# Nanobody variants against an ABM domain-containing protein

Target, a bacterial ABM domain-containing protein: MILRGTTADFRGVELAFFRLKNDVSEAQLLAFSERVDNMFLANQEGLLARFLLRGNAGHYADVTFATTQTRAEEICQLWLSHVAAKAYLTLLDECSVDMSFWTRIG

Starting nanobody (VHH), numbered sequentially along the chain: EVQLLESGGGEVQPGGSLRLSCAASGFTSPPILQSWYRQAPGKQREWVSTIFEDGATAYAESVKGRFTISRDNAKNTLYLQMSSLRAEDTAVYYCARVTWLGIIGFGQVTETVWGQGTLVTVKP

The two are predicted to dock like this:
């Protein structure tokens, strides 16, 4: 979890919805996610908050709040190149990933 | 032909120790992940531990402090040192390796290879 004191000022959001691969547990997802927070996301300027969410029927959401939508998009592009982020992505069912970017209007 | 071969399983008393090995052969790409999993009778396979590309490690809460994952890159071998073993640790232990295959159209493509398993029995 990332949570900064300026989170209320967010103007950009990434919503990523996904399922896990077979044989991947929520415990494994949490362990890998913590490493992503510490090694990759903590170093990203303009990332204000991140939450990993459990939904129904084996669905999950990874939600980030950033200073702008453009900054959220830039951070997302960097995921493909960082060792901790690459490891996390191997846990996800690639065909289930549904990712979108939003600007706050209220 | 890629292969992972586990060894080192056996019977042990509660509180005892075992060291598992997983010898890898035939791989042409470095691994993204090297992991141990286990499957107890009648249960789903569960994650035990992972060693990452950079040598950092992660553990399931149930084994943290008792199990240590390590590797020898020169021997292409993954290890699991198990100590303070309990009856609930009885399972077939599998090693797994995830490798990067490349990028096709929409993102990263990976392959997971599994070993055949080695049985660990902790006596009641």

All structures and changes in binding described here were predicted by computation, and none was measured.

## p.Thr110Leu

With p.Thr110Leu in CDR3, predicted affinity was far lower than for the starting design, which remained the reference. Thr110 had hydrogen-bonded to target Lys21 and rested against target Thr90. The variant could not be placed reliably on the target, possibly because leucine was too bulky for this spot.

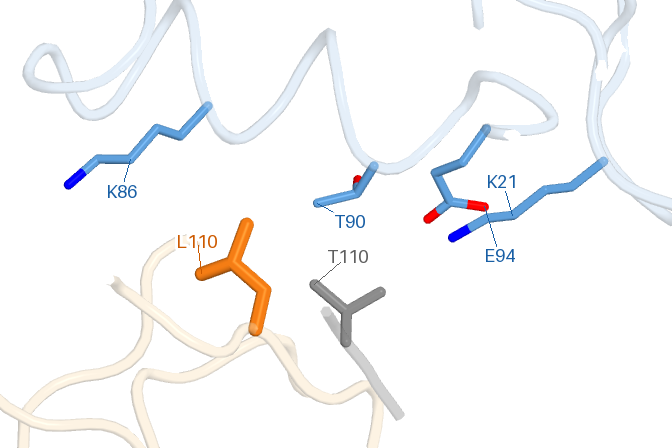
The site of p.Thr110Leu, with the old side chain in gray, the new one in orange and target Lys21, Lys86, Thr90 and Glu94 in blue. Dashes in these pictures mark polar contacts in a single prediction; the text counts only contacts that most of the models share.

## p.Ala56Asp

The CDR2 mutation p.Ala56Asp was predicted to bind better and became the reference. Alanine had only grazed target Arg35, whereas aspartate lay against this helix residue and formed a salt bridge with it. Engaging the arginine more fully was the likely benefit.

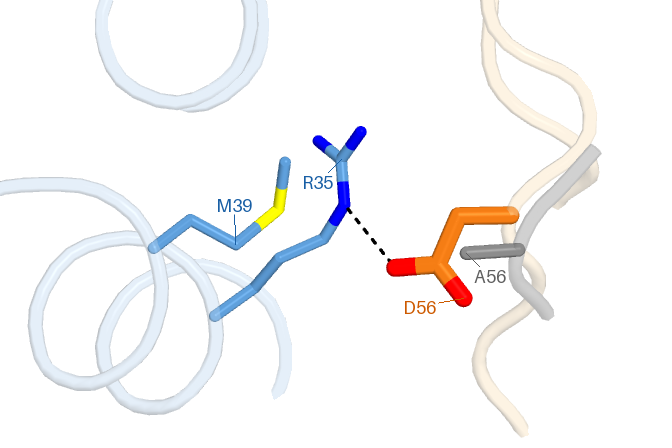
The mutation p.Ala56Asp beside target Arg35 and Met39.

## p.Ala58Ile

Also in CDR2, p.Ala58Ile scored about level with the reference and was not kept. Isoleucine turned a marginal contact with target Ala31 into packing against target Ala31 and Phe32, but the added hydrophobic contact brought no evident advantage.

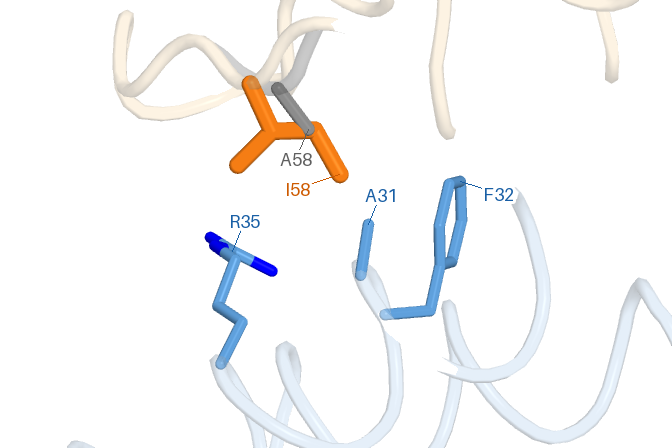
The mutation p.Ala58Ile with target Ala31, Phe32 and Arg35.

## p.Gly107Trp

Predicted affinity hardly moved with p.Gly107Trp in CDR3, so glycine stayed. Where glycine had just brushed target Glu94, tryptophan covered target Leu89, Glu94 and Val97. Binder Ile32 and Thr110 meanwhile lost their packing against target Thr90, so gains and losses may have cancelled.

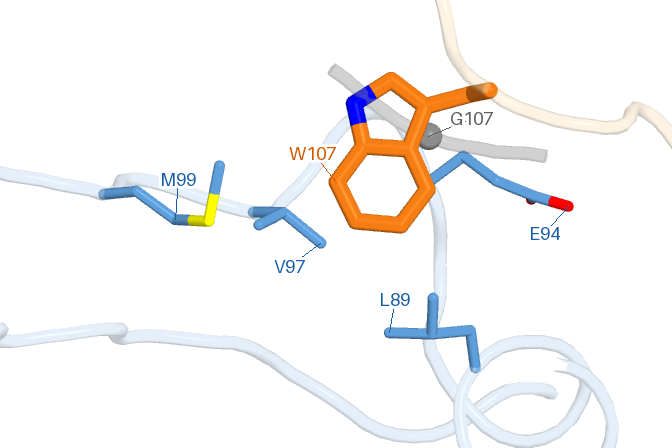
The site of p.Gly107Trp with target Leu89, Glu94, Val97 and Met99.

## p.Thr50Leu

The modelled interaction became much weaker with p.Thr50Leu in CDR2, and the mutation was dropped. Thr50 had sat against target Phe32, and the leucine variant had no dependable bound structure. The space next to that ring may be too tight for a longer side chain.

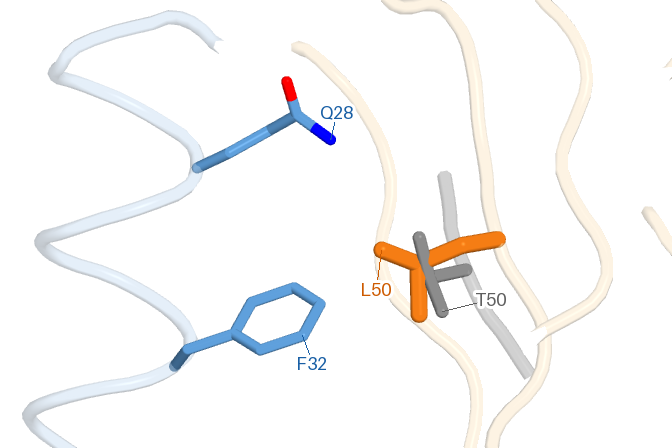
The mutation p.Thr50Leu near target Gln28 and Phe32.

## p.Phe52Val

The CDR2 variant p.Phe52Val was expected to be a far weaker binder, and the reference stood. Phe52 had touched target Phe32, Arg35 and Ala87, spanning separate helical stretches. No convincing complex emerged with valine, which was probably unable to cover the same surface.

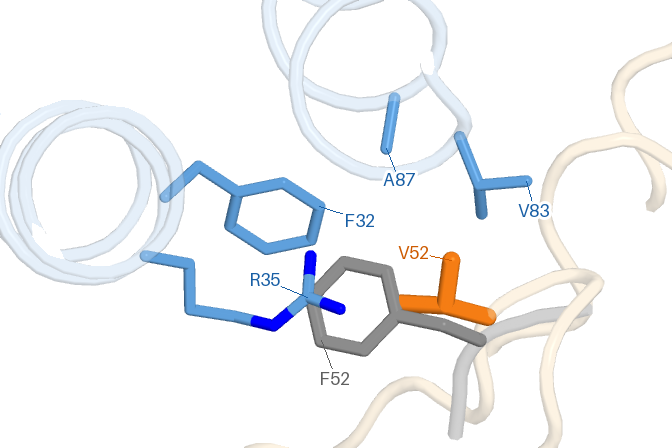
The site of p.Phe52Val with target Phe32, Arg35, Val83 and Ala87.

## p.Leu33Tyr

In CDR1, p.Leu33Tyr raised predicted affinity and joined p.Ala56Asp in the reference. Tyrosine kept leucine's contacts with target Phe32 and Ala87 and reached target Thr90, adding packing and a hydrogen bond. Its ring and hydroxyl suit such a partly polar patch, although that need not have caused the gain.

Elsewhere, binder Ile32 came away from target Thr90, and binder Asp56 stopped packing against target Arg35 while keeping the salt bridge. Binder Thr110 also lost its hydrogen bond to target Lys21, suggesting that this bond was dispensable.

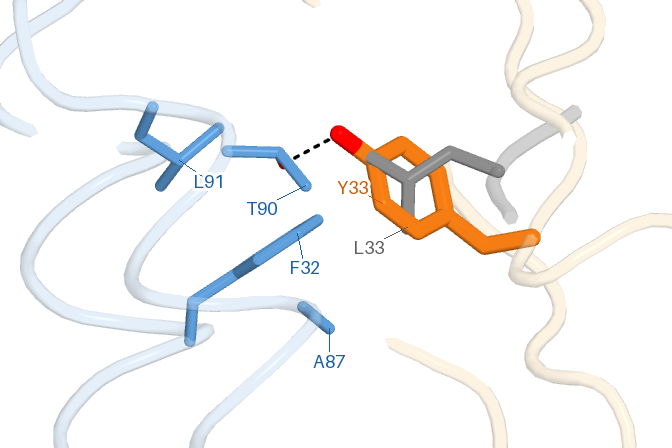
The mutation p.Leu33Tyr among target Phe32, Ala87, Thr90 and Leu91.

## p.Thr50Trp

The variant p.Thr50Trp scored far below the reference and was discarded. Threonine had fitted against target Phe32, but with tryptophan no reliable binding position was found. As with leucine, crowding at this CDR2 site was a plausible cause.

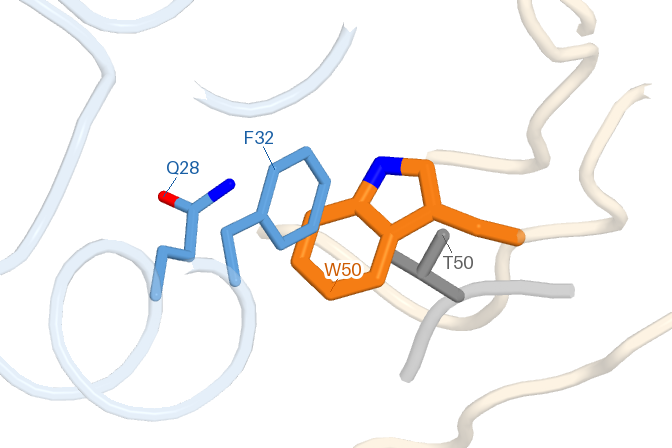
The mutation p.Thr50Trp beside target Gln28 and Phe32.

## p.Phe52Met

With p.Phe52Met, the nanobody was predicted to bind much worse, so Phe52 was retained. The complex was too uncertain to show what became of the ring's contacts with target Phe32, Arg35 and Ala87. Methionine is large and nonpolar but flexible, which suggested that a flat, rigid shape mattered beyond hydrophobicity.

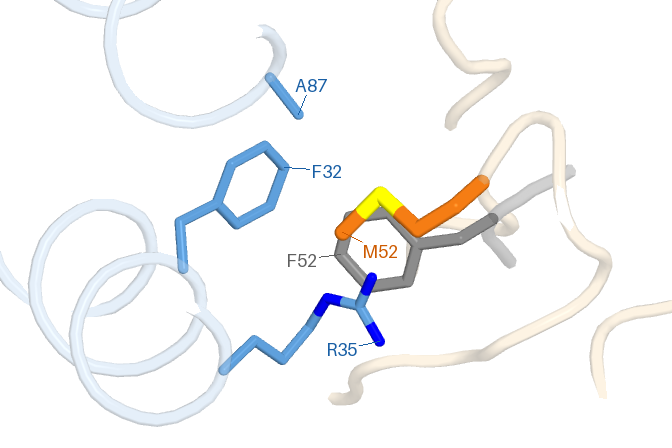
The site of p.Phe52Met with target Phe32, Arg35 and Ala87.

## p.Phe52Asp

Predicted affinity was also far lower with p.Phe52Asp, which was not adopted. Aspartate could in principle pair with target Arg35, but the variant yielded no trustworthy complex. A small charged group presumably could not replace the ring against nonpolar target Phe32 and Ala87.

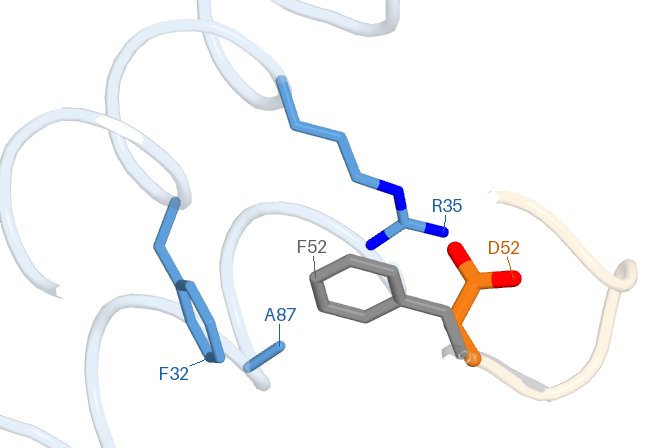
The p.Phe52Asp variant laid onto the earlier design's pose, with target Phe32, Arg35 and Ala87.

## p.Asp56Ser

The modelled interaction was about as strong with p.Asp56Ser, and Asp56 remained in the reference. A hydrogen bond to target Arg35 replaced the salt bridge, implying that this CDR2 position did not need a negative charge.

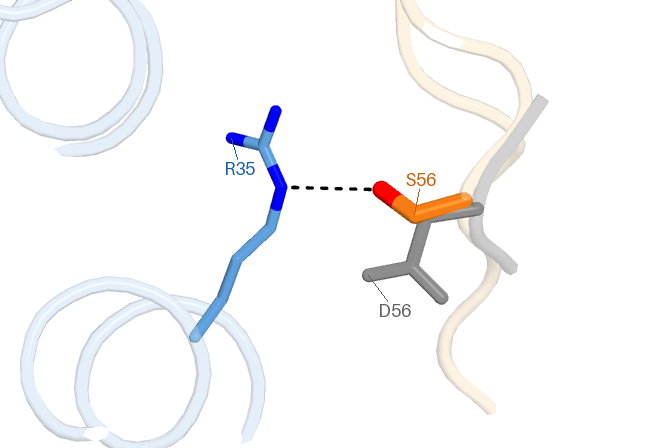
The mutation p.Asp56Ser next to target Arg35.

## p.Asp56Ile

The variant p.Asp56Ile likewise scored on a par with the reference and was set aside. Isoleucine exchanged the salt bridge for packing against target Arg35 and Met39, and binder Glu53 gained a contact with target Val83. Arginine offers both a charged tip and an aliphatic stem, which may explain why aspartate, serine and isoleucine served similarly.

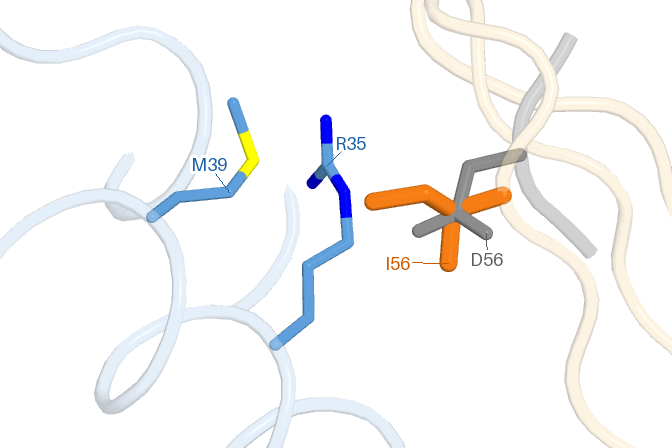
The mutation p.Asp56Ile with target Arg35 and Met39.

## p.Phe106His

In CDR3, p.Phe106His left predicted affinity essentially unchanged and was not carried forward. Neither side chain made a consistent contact with the target in this background, in keeping with the neutral result.

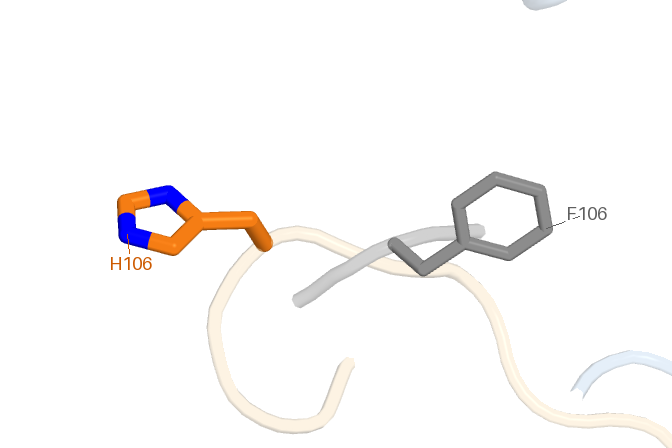
The site of p.Phe106His, with the old binder laid onto the new pose and no target residue close enough to draw.

## p.Thr50Val

The variant p.Thr50Val was predicted to bind about as well as the reference, which kept threonine. Both residues packed against target Phe32. Valine shares threonine's size and β-branched shape, unlike leucine or tryptophan, so compactness appeared to matter more than the hydroxyl.

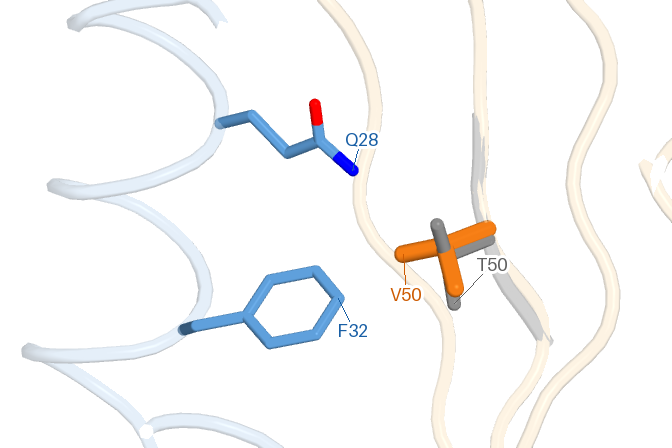
The mutation p.Thr50Val near target Gln28 and Phe32.

## p.Tyr33Val

Little changed in predicted affinity with p.Tyr33Val, and Tyr33 stayed. Valine kept only the contact with target Ala87, giving up target Phe32 and Thr90, including the hydrogen bond. In possible compensation, binder Ile32 and Val98 settled against target Thr90, and binder Asp56 against target Arg35. Tyrosine's hydrogen bond thus seemed optional, and the contacts did not clearly explain why leucine had fared worse.

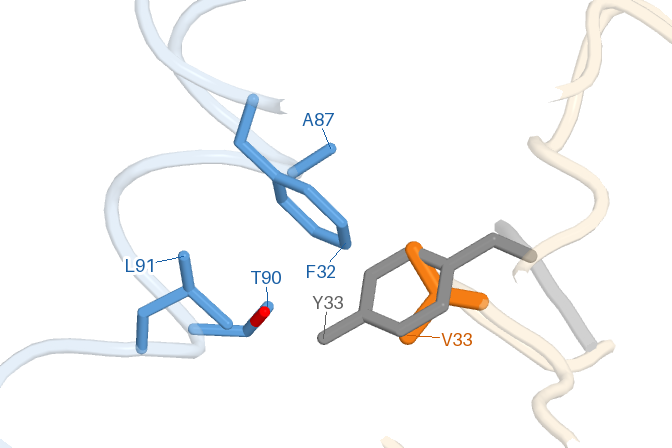
The site of p.Tyr33Val with target Phe32, Ala87, Thr90 and Leu91.

## p.Trp100Glu

The modelled interaction grew stronger with p.Trp100Glu in CDR3, and the mutation entered the reference. Tryptophan had leaned on target Lys86, a helix residue, whereas glutamate formed a salt bridge with it. Pairing the lysine's charge apparently served better than covering it with a large ring.

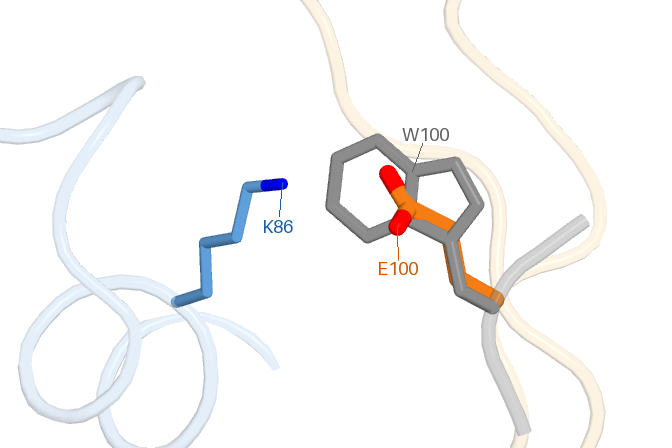
The mutation p.Trp100Glu beside target Lys86.

## p.Gln108Val

The CDR3 variant p.Gln108Val was expected to be a stronger binder and became the reference. Glutamine had packed against target Lys86 and hydrogen-bonded to its backbone. Valine instead lay against target Leu89 and Thr90, and its own backbone hydrogen-bonded to target Lys21.

New packing also appeared between binder Glu100 and target Lys86, binder Ile103 and target Leu80, and binder Phe106 and target Cys76. The benefit may therefore have come from the loop resettling as well as from valine's nonpolar side chain.

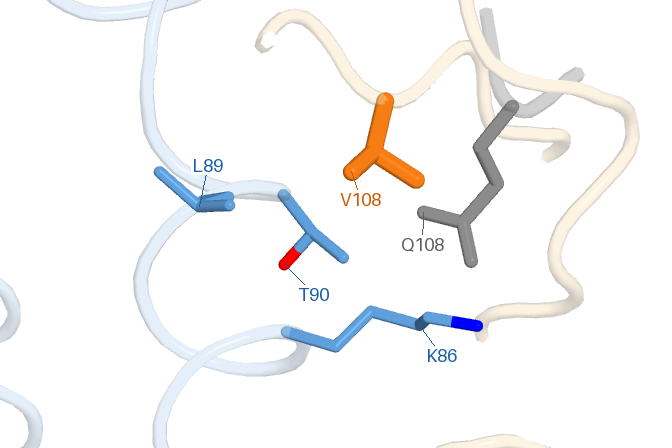
The site of p.Gln108Val, with the old binder laid onto the new pose and target Lys86, Leu89 and Thr90 drawn.

## p.Leu33Tyr + p.Ala56Asp + p.Trp100Glu + p.Gln108Val

The best design carried these four mutations. Its predicted affinity was far higher than that of the starting nanobody, and its interface was modelled with confidence.

Final sequence: EVQLLESGGGEVQPGGSLRLSCAASGFTSPPIYQSWYRQAPGKQREWVSTIFEDGDTAYAESVKGRFTISRDNAKNTLYLQMSSLRAEDTAVYYCARVTELGIIGFGVVTETVWGQGTLVTVKP

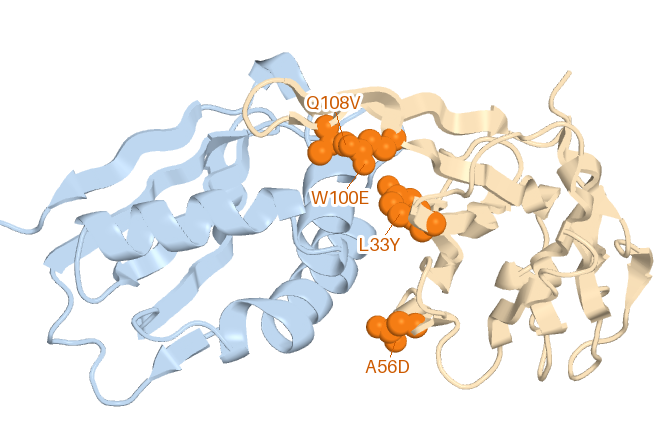
The whole final complex, with the target in pale blue, the binder in pale orange and the side chains that differ from the start as orange spheres.

## What the predictions favored

The predictions favored a binder covering the helical surface around target Phe32, Ala87 and Thr90. Binder position 52 appeared to need its aromatic ring, and position 50 a compact threonine or valine. Tyrosine at binder position 33 scored above leucine, with valine about equal to tyrosine. Framework Tyr37, Trp47 and Trp114 also contacted the target but were never varied.

Around this core, the predictions rewarded engaging the target's basic residues. Binder Glu100 paired with target Lys86, while binder position 56 could meet target Arg35 through a salt bridge, a hydrogen bond or packing. A small hydrophobic residue, valine, was preferred to glutamine at binder position 108, facing target Leu89 and Thr90.

The binder mutations to avoid, by these predictions, were valine, methionine or aspartate for Phe52, leucine or tryptophan for Thr50, and leucine for Thr110. Extra hydrophobic bulk at binder positions 58 and 107 added local contacts without raising predicted affinity.